The surface of the target covered by the binder is mostly helical. A nonpolar patch rich in methionine, leucine and valine lies at one end, and acidic, basic and aromatic side chains lie further along. The target is the transcriptional repressor TraM from Brucella cytisi, possibly a single domain of it. The binder is a 91-residue minibinder that lays its first helix along this surface and adds a few contacts from its second.

Target sequence: MRSENDTDLATVIRPLIGLTQDLRLATLENIVIDAIRHHRDLVNKSDALFQSLPEECRSGQTTDNPEYVEYIKSAIDMHTHMSGLTTLLGVLGYVPDVN
Starting binder sequence: MRRRKLTLEQLWRRAEFLAEQIGNYELMARYVEEMIRRAEENGGKSEKSRRRLKTLRRYLESIRHGMRKLEEMYLAVLEEIEEAEEEEEEQ

Predicted complex (target, then binder):
Amino acid sequence: MRSENDTDLATVIRPLIGLTQDLRLATLENIVIDAIRHHRDLVNKSDALFQSLPEECRSGQTTDNPEYVEYIKSAIDMHTHMSGLTTLLGVLGYVPDVN
Amino acid sequence: MRRRKLTLEQLWRRAEFLAEQIGNYELMARYVEEMIRRAEENGGKSEKSRRRLKTLRRYLESIRHGMRKLEEMYLAVLEEIEEAEEEEEEQ
């Protein structure tokens, strides 16, 4: 009970630095490259979903519409992933060449 | 990670990444601004409508705050690039 004052997500995020610090630099760099590519995919997904939203969803009158919910979920994924990516970039110390 | 002086190439990659994130934040802000505008045009006086607008406005403020921080970091990196270029030219 007392060990759960912190959320499971918060507990996992804080150890992320400890999880990656023993990795070889080349391995860490590849993980970060993959994370950057995934972040760009999440941004593109959110953009496409918003652009395809019906006009009535954009008025705020149909917040339970499945298309609106799908956009919201994609935005949550994007923000959550960006937090992890920011931490990984801090561990690596530089932005790698993704190409 | 240990503190190291970044190469000019690494500095440009950092600037490019920050510019990309600023663009992503600007796009998000424009979407939220549209949601706010439409909610104001079609919103009733219900508590649900007022809560939605308040939530959207808080979200927009968070996006704008994050964008200002990214812009500060971007400008700082551009200064580092200028310094690094001057050092190379002094050879």
């Amino acid at each position: 009970m007392r060990s759960e004052n912190d959320t499971d997500l918060a507990t996992v995020i804080r150890p992320l630095i400890g999880l990656t610090q023993d990795l070889r630099l080349a391995t860490l760099e590849n993980i970060v490259i993959d994370a950057i590519r995934h972040h760009r995919d999440l941004v593109n997904k959110s953009d496409a979903l918003f652009q395809s939203l019906p006009e009535e969803c954009r008025s705020g009158q149909t917040t339970d519409n499945p298309e609106y919910v799908e956009y919201i979920k994609s935005a949550i994924d994007m923000h959550t992933h960006m937090s992890g990516l920011t931490t990984l970039l801090g561990v690596l110390g530089y932005v790698p060449d993704v190409n | 990670m240990r503190r190291r002086k970044l190469t000019l190439e690494q500095l440009w990659r950092r600037a490019e990444f920050l510019a990309e994130q600023i663009g992503n934040y600007e796009l998000m802000a424009r979407y939220v601004e549209e949601m706010i505008r439409r909610a104001e045009e079609n919103g009733g006086k219900s508590e649900k409508s007022r809560r939605r607008l308040k939530t959207l406005r808080r979200y927009l403020e968070s996006i704008r705050h994050g964008m200002r921080k990214l812009e500060e970091m971007y400008l700082a990196v551009l200064e580092e690039i200028e310094e690094a270029e001057e050092e190379e030219e002094e050879q």

All structures and all effects on binding reported here were computed, the latter from a structure prediction model's scoring of the interface; nothing was measured. Whether any of these designs binds is unknown.

In the starting design, binder Phe17 packed against target Met82, Leu85, Leu89 and Val95. Around it, binder Arg13 formed a salt bridge with target Asp97, Glu20 paired with target Arg40, and Gln21 hydrogen-bonded to target His39. Further along the first helix, binder Met28 met target Met78 and His79, Tyr31 hydrogen-bonded to target Asp47 and packed on Phe50, Glu34 paired with target Arg58, and Arg38 paired with target Glu55. From the second helix, binder Arg52 packed on target Gly60, and Tyr59 contacted target His79. Each round below was compared with the template, meaning the best design up to that point.

### Round 1: positions 31 and 34

The substitutions p.Tyr31Leu + p.Glu34Met, both on the first helix, were predicted to be strongly damaging, and the starting design remained the template. Tyr31 had hydrogen-bonded to target Asp47 and packed on Asp47 and Phe50; Glu34 had packed on Phe50 and paired with Arg58. The variant's interface was not modelled clearly enough for new contacts to be read. Leucine cannot hydrogen-bond to Asp47 through its side chain, which may have contributed, but the two changes were not separated.

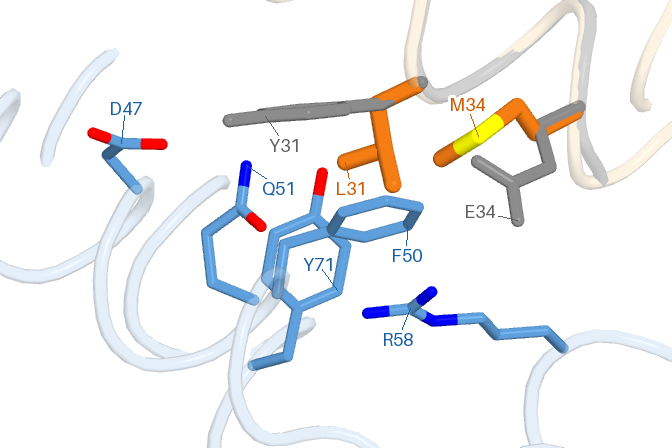
Close-up of p.Tyr31Leu + p.Glu34Met laid onto the earlier design's pose, with the old side chains gray, the new ones orange, and target residues Asp47, Phe50, Gln51, Arg58 and Tyr71 blue. Throughout, dashed lines are the polar contacts of just the one model drawn; the description keeps to bonds found in a majority of the models.

### Round 2: positions 13, 27 and 52

The triple variant p.Arg13Tyr + p.Leu27Ile + p.Arg52Gln was a far poorer predicted binder, so the template was kept. Arg13 had packed on target Val95 and Asp97 and formed a salt bridge with Asp97, Leu27 had packed on Asp47, and Arg52 on Gly60. No dependable placement of the new side chains emerged. Tyrosine has no positive charge to offer Asp97, a plausible part of the loss, although any of the three could be responsible.

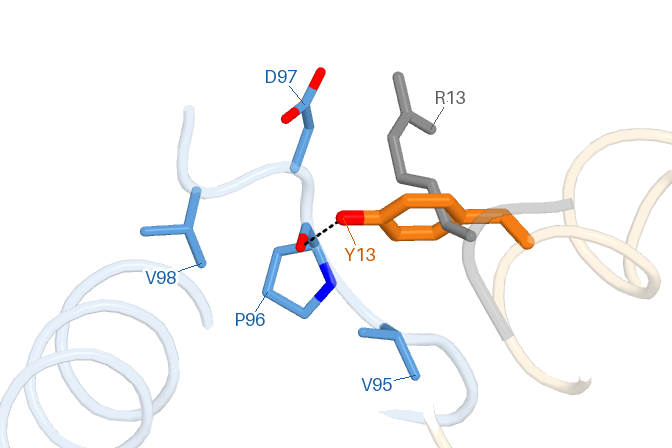
Close-up of p.Arg13Tyr near target residues Val95, Pro96, Asp97 and Val98.

### Round 3: positions 21, 38 and 52

With p.Gln21Thr + p.Arg38Lys + p.Arg52Leu, predicted binding was greatly reduced, and the starting design again stayed in place. Gln21 had hydrogen-bonded to target His39 and packed on Met82. Arg38 had packed on Glu55, Arg58 and Ser59 while pairing with Glu55, and Arg52 had touched Gly60. The altered interface could not be resolved with confidence. Lysine retains arginine's positive charge, so a lost charge at position 38 is an unlikely explanation; the cause remains open.

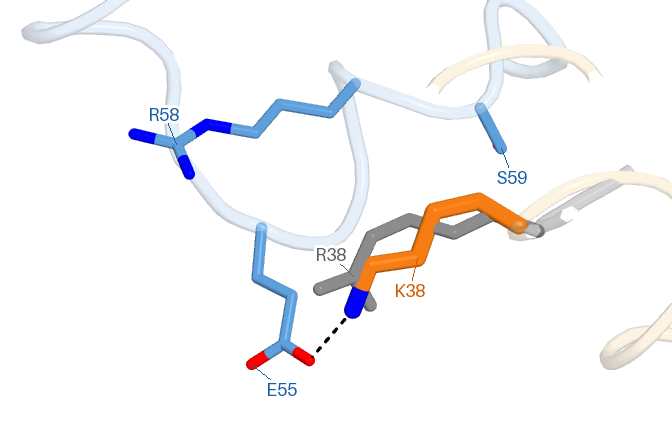
Close-up of p.Arg38Lys near target residues Glu55, Arg58 and Ser59.

### Round 4: positions 1, 31 and 34

The combination p.Met1Phe + p.Tyr31Phe + p.Glu34Leu underperformed the template in silico by a large margin and was not carried forward. Met1, in a loop, had no steady contact with the target, whereas Tyr31 and Glu34 had engaged Asp47, Phe50 and Arg58 as described above. The model gave no reliable view of the replacements. Phenylalanine keeps the aromatic ring but lacks the hydroxyl group, so it cannot hydrogen-bond to Asp47; this may have mattered, though the round does not isolate it.

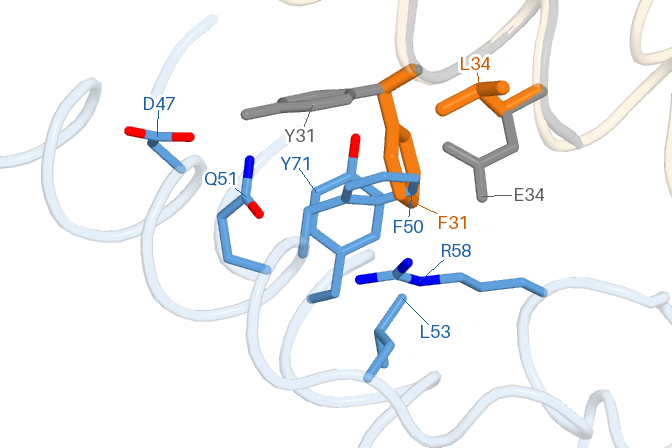
Close-up of p.Tyr31Phe + p.Glu34Leu laid onto the earlier design's pose, near target residues Asp47, Phe50, Gln51, Leu53, Arg58 and Tyr71.

### Round 5: positions 21, 34 and 35

The substitutions p.Gln21Tyr + p.Glu34Ser + p.Met35Ile made a poorer predicted binder, and the template did not change. Tyr21 gained ground: it packed on target His39, Met82, Leu85 and Leu89 and hydrogen-bonded to Thr86 and the backbone of Met82. Ser34, however, lost the contacts with Phe50 and Arg58, and Ile35 lost the slight contacts Met35 had made. The binder also shifted, and Arg14 gave up its hydrogen bond to the backbone of Gly93. The gains at position 21 apparently did not compensate for the losses elsewhere.

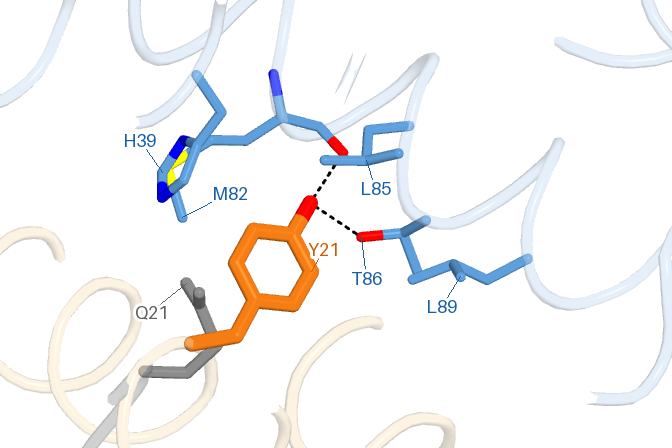
Close-up of p.Gln21Tyr near target residues His39, Met82, Leu85, Thr86 and Leu89.

### Round 6: position 17

The single substitution p.Phe17Arg was predicted to be severely damaging, leaving the starting design as the template. Phe17 had packed on target Met82, Leu85, Leu89 and Val95. Where the arginine would settle could not be read from the modelled complex. The likely reason is that a charged side chain is poorly suited to this nonpolar patch.

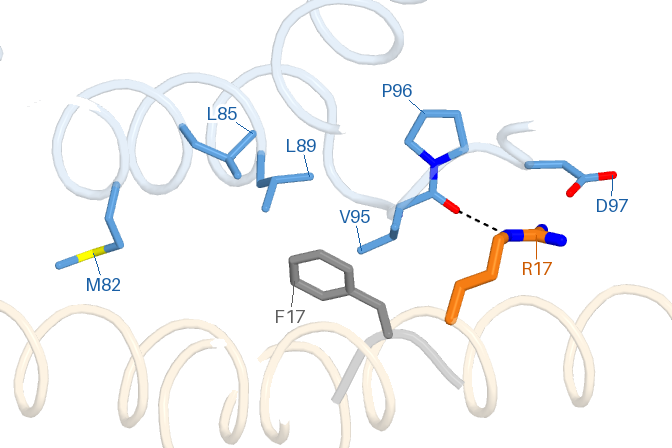
Close-up of p.Phe17Arg near target residues Met82, Leu85, Leu89, Val95, Pro96 and Asp97.

### Round 7: positions 34 and 52

For p.Glu34Val + p.Arg52Leu, predicted binding was greatly reduced, and the variant was set aside. This time the contacts could be read. Val34 still packed on target Phe50 but no longer paired with Arg58, while Leu52 moved from Gly60 to Thr63. Elsewhere, binder Lys48 gained a salt bridge with target Asp64, and Tyr59 lost its hydrogen bond to His79. These mixed changes do not explain so large a drop, nor which substitution caused it.

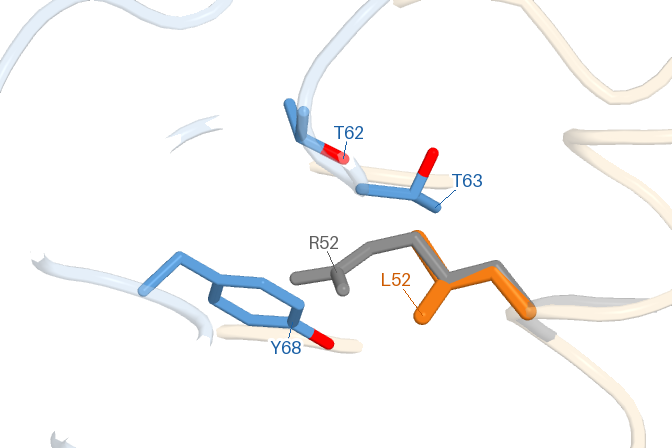
Close-up of p.Arg52Leu, with the old binder laid onto the new pose, near target residues Thr62, Thr63 and Tyr68.

### Round 8: positions 20 and 52

The pair p.Glu20Phe + p.Arg52Lys was a much poorer predicted binder than the template, which stayed as it was. Glu20 had formed a salt bridge with target Arg40, and Arg52 had packed on Gly60. The new contacts were too uncertain to describe. Phenylalanine carries no charge to pair with Arg40, which may account for part of the result, but the change at position 52 cannot be excluded.

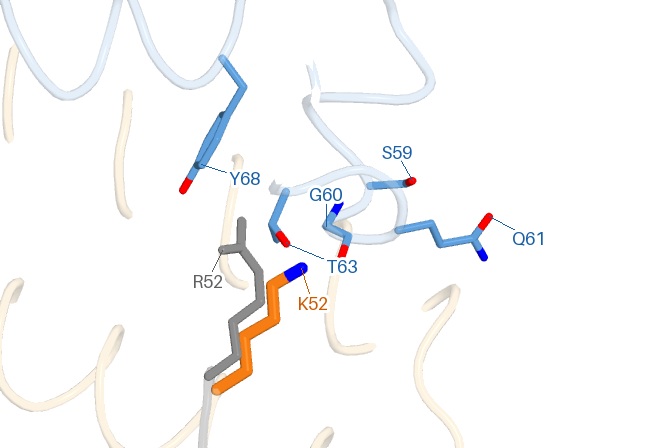
Close-up of p.Arg52Lys laid onto the earlier design's pose, near target residues Ser59, Gly60, Gln61, Thr63 and Tyr68.

### Round 9: position 17

Tested alone, p.Phe17Ser underperformed in silico by a large margin, and the template was retained. The position was the one that held phenylalanine against target Met82, Leu85, Leu89 and Val95. No trustworthy arrangement was obtained for the serine. Being small and polar, it probably cannot replace the nonpolar contact made by the aromatic ring.

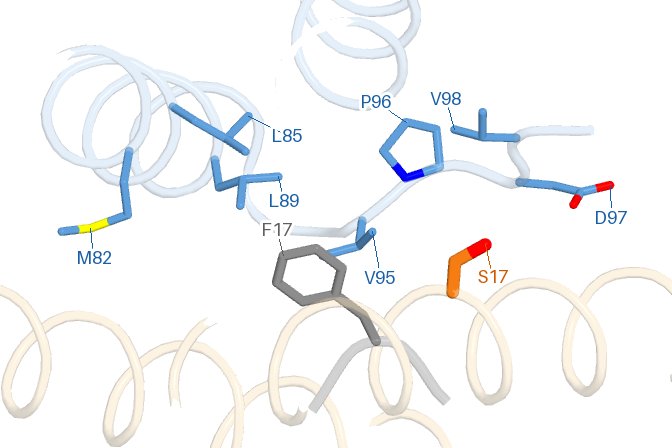
Close-up of p.Phe17Ser near target residues Met82, Leu85, Leu89, Val95, Pro96, Asp97 and Val98.

### Round 10: position 17

The substitution p.Phe17Ala was also predicted to be strongly damaging, and the starting design was carried on. Alanine is nonpolar, like phenylalanine, but far smaller. Its contacts with the Met82, Leu85, Leu89 and Val95 patch could not be established from the model. The result suggests that size, and not just nonpolar character, matters at this position.

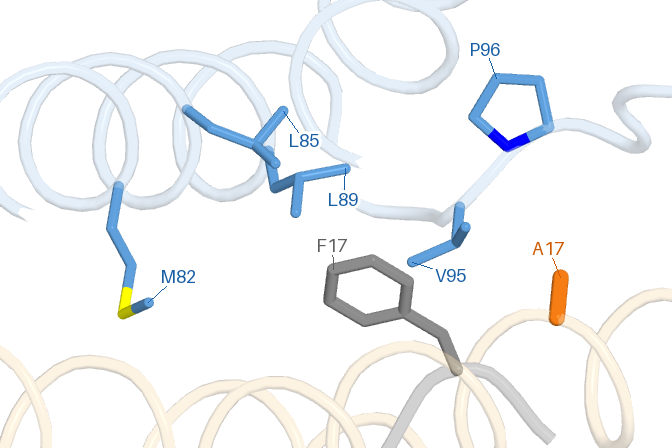
Close-up of p.Phe17Ala near target residues Met82, Leu85, Leu89, Val95 and Pro96.

### Round 11: position 38

The single substitution p.Arg38Ala outperformed the template in silico and became the new template. Arg38 had packed on target Glu55, Arg58 and Ser59 and paired with Glu55. Ala38 gave up that salt bridge but still packed on Arg58 and Ser59, and binder Arg52 gained a hydrogen bond to the backbone of Ser59. One plausible benefit is the removal of a positive charge from beside target Arg58.

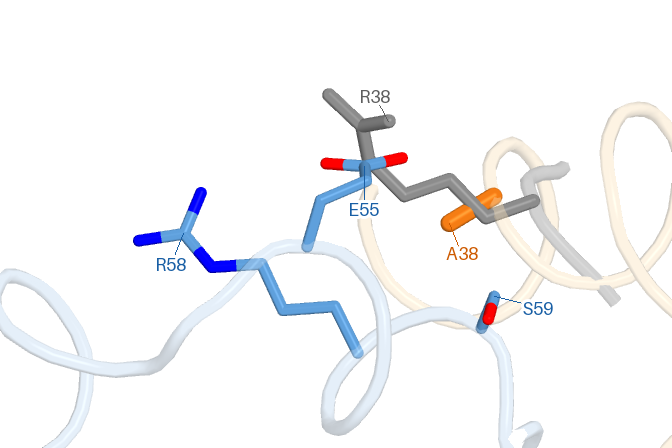
Close-up of p.Arg38Ala near target residues Glu55, Arg58 and Ser59.

### Round 12: positions 28, 69 and 77

With p.Met28Phe + p.Lys69Glu + p.Val77Thr, predicted binding was improved, and all three substitutions entered the template. Phe28 packed on target Met78 and His79, as Met28 had. Positions 69 and 77, on the second helix, had no steady contact with the target before or after. Binder Arg14 lost its hydrogen bond to the backbone of Gly93. The listed contacts therefore do not explain the gain, and it cannot be assigned to any one change.

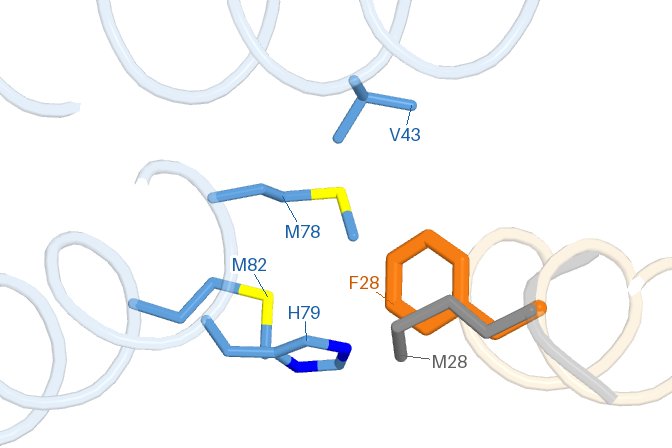
Close-up of p.Met28Phe near target residues Val43, Met78, His79 and Met82.

### Round 13: positions 31 and 49

The pair p.Tyr31His + p.Ser49Ala was predicted to be advantageous, and both substitutions were carried forward. His31 kept the hydrogen bond to target Asp47 and the packing on Asp47 and Phe50, and added a hydrogen bond to, and packing on, Tyr71. Position 49 had no steady target contact in either form. Phe28 also gained packing on Ser46 and Ala75. Histidine is both aromatic and polar, which seems to suit this mixed site, although p.Ser49Ala was not tested separately.

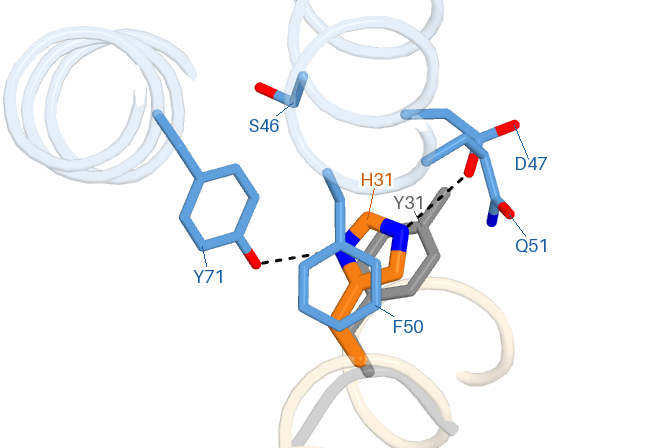
Close-up of p.Tyr31His near target residues Ser46, Asp47, Phe50, Gln51 and Tyr71.

### Round 14: positions 25 and 34

For p.Tyr25Arg + p.Glu34Met, predicted binding was essentially unchanged, and the template was kept. Residue 25 made only marginal contact with target Met82 in both forms. Met34 still packed on Phe50 but lost the salt bridge with Arg58. Binder Arg37 and Asn42 also lost their contacts with Glu55, while Arg52 gained a hydrogen bond to the backbone of Cys57. Glu34 had also sat near the like-charged Glu55, so removing its charge may have brought both a cost and a relief.

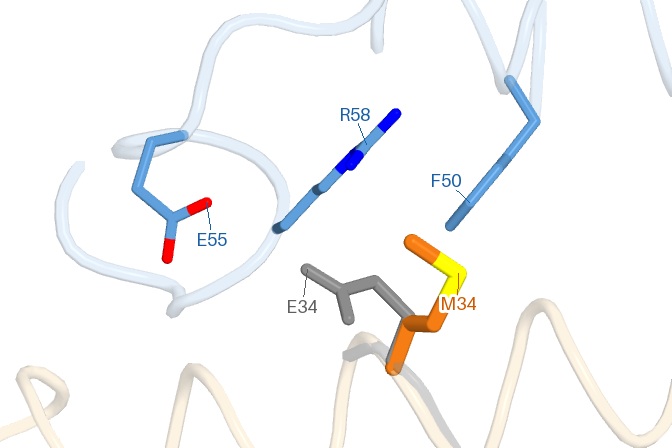
Close-up of p.Glu34Met near target residues Phe50, Glu55 and Arg58.

### Round 15: position 31

The substitution p.His31Trp was predicted to be tolerated, with no meaningful difference from the template, which remained in use. Trp31 retained the hydrogen bond to target Asp47 and the packing on Asp47, Phe50 and Tyr71. It added contacts with Ser46 and Met78 but lost the hydrogen bond to Tyr71. Tryptophan, like histidine, combines an aromatic ring with hydrogen-bonding ability, which may be why it was accepted.

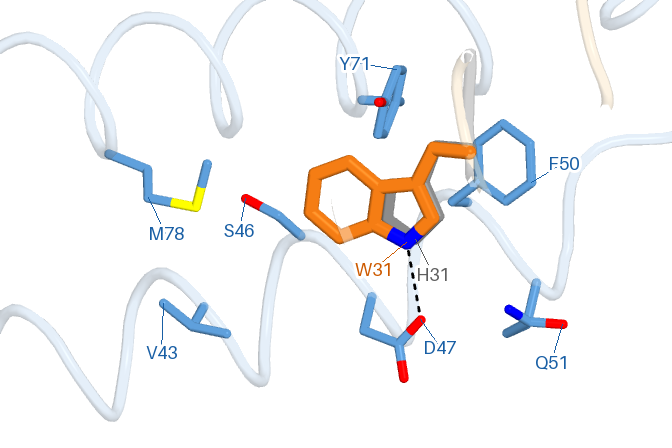
Close-up of p.His31Trp near target residues Val43, Ser46, Asp47, Phe50, Gln51, Tyr71 and Met78.

### Round 16: positions 31 and 59

The combination p.His31Leu + p.Tyr59Gln was a far poorer predicted binder, and the template was left unaltered. Leu31 packed only on target Phe50, losing the hydrogen bonds to Asp47 and Tyr71. On the second helix, Gln59 lost both the packing on His79 and the hydrogen bond to it. The loss of polar contacts at both sites probably contributed, but their shares cannot be separated.

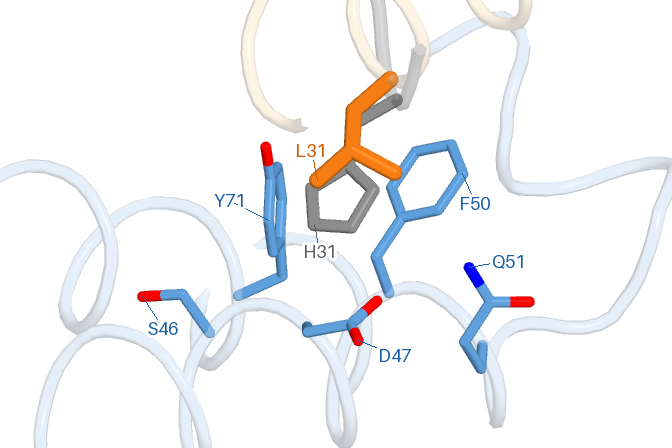
Close-up of p.His31Leu near target residues Ser46, Asp47, Phe50, Gln51 and Tyr71.

### Round 17: position 13

The substitution p.Arg13Lys left predicted binding about the same, so the template was not replaced. Lys13 kept the salt bridge with target Asp97 and the packing on it, but lost the packing on Val95. The retained positive charge offers a simple explanation for why the exchange was tolerated.

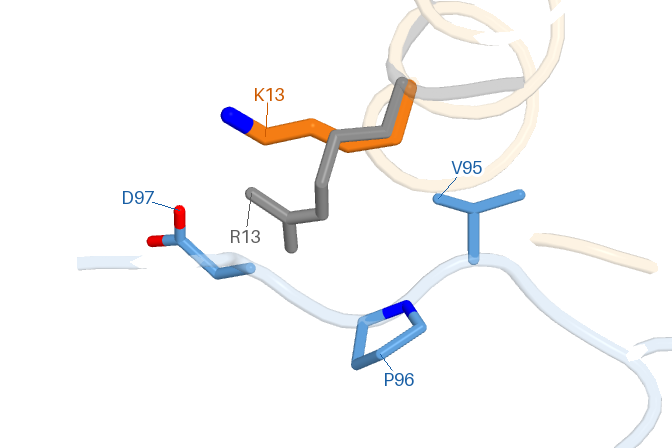
Close-up of p.Arg13Lys near target residues Val95, Pro96 and Asp97.

### Round 18: positions 28, 42 and 43

The triple variant p.Phe28Trp + p.Asn42Asp + p.Gly43Ser underperformed in silico and was not adopted. Trp28 kept its packing on target Met78 and gained His79, but lost Ser46 and Ala75. Asp42 exchanged Asn42's hydrogen bond to Glu55 for contacts with Gln61, and Ser43 made no steady contact. Binder Arg37 also lost its salt bridge with Glu55. A negative charge at position 42 is a doubtful neighbor for Glu55, but the round does not isolate that effect.

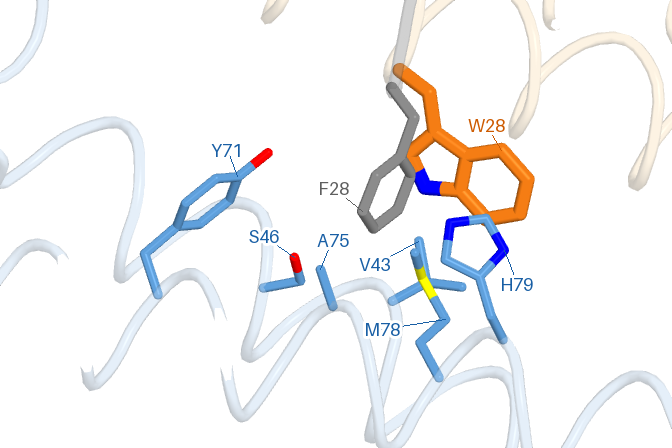
Close-up of p.Phe28Trp near target residues Val43, Ser46, Tyr71, Ala75, Met78 and His79.

### Round 19: positions 35, 38 and 42

With p.Met35Arg + p.Ala38Gly + p.Asn42Phe, predicted binding was reduced, and the template stood. Arg35 exchanged packing on target Phe50 and Arg58 for a hydrogen bond to, and packing on, Tyr68. Gly38 kept only a trace of contact with Ser59, and Phe42 packed on Gln61 instead of hydrogen-bonding to Glu55. The binder shifted, and His31 lost its packing on Tyr71. Phenylalanine's side chain cannot replace asparagine's hydrogen bond, one possible factor among the three changes.

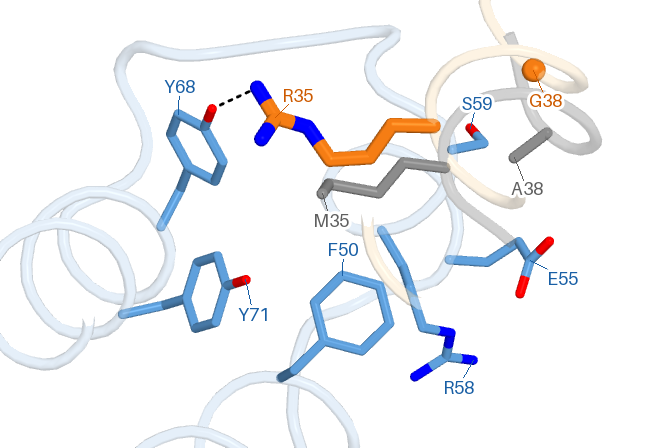
Close-up of p.Met35Arg + p.Ala38Gly near target residues Phe50, Glu55, Arg58, Ser59, Tyr68 and Tyr71.

### Final design

The best predicted binder was the template reached in round 13, which outperformed the starting design in silico by a large margin. It carries p.Met28Phe + p.Tyr31His + p.Arg38Ala + p.Ser49Ala + p.Lys69Glu + p.Val77Thr.

Final binder sequence: MRRRKLTLEQLWRRAEFLAEQIGNYELFARHVEEMIRAAEENGGKSEKARRRLKTLRRYLESIRHGMRELEEMYLATLEEIEEAEEEEEEQ

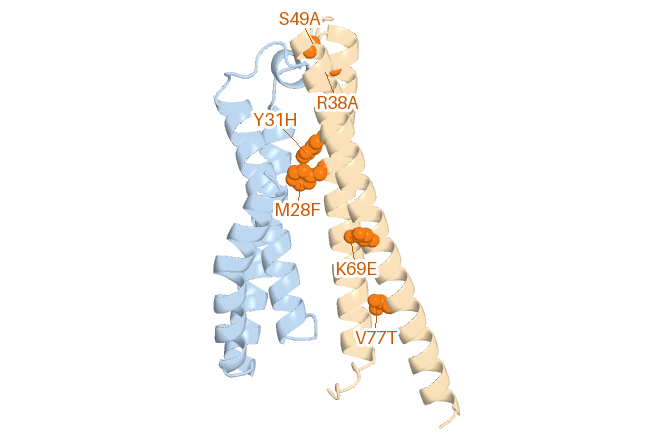
The whole final complex, with the target pale blue, the binder pale orange, and the side chains that differ from the start shown as orange spheres.

### What this surface asks of a binder

The predictions most clearly favor a large, nonpolar aromatic residue at binder position 17, against target Met82, Leu85, Leu89 and Val95. Arginine, serine and alanine were each strongly damaging there on their own. At position 13, they favor a positive charge facing Asp97: lysine matched arginine, while tyrosine appeared only in a failed combination.

Position 31 appears to need an aromatic side chain that can also hydrogen-bond to Asp47. Histidine came with an improvement and tryptophan was tolerated, whereas leucine and phenylalanine occurred only in much poorer combinations. At position 38, small alanine was favored over arginine, with lysine and glycine seen only in poorer combinations. Phenylalanine at position 28 accompanied a gain and tryptophan a loss, both alongside other changes.

Other preferences are less certain, because the substitutions were always combined. The predictions favor keeping Glu20 opposite Arg40, Gln21 near His39, Met35 near Phe50, Asn42 near Glu55, Arg52 near Gly60 and Tyr59 at His79. Position 34 looks more flexible, since methionine was tolerated there in one pairing. What the predictions advise against is placing charged, polar or small residues in the nonpolar patch, giving up the positive charge facing Asp97, and using side chains at position 31 that cannot hydrogen-bond.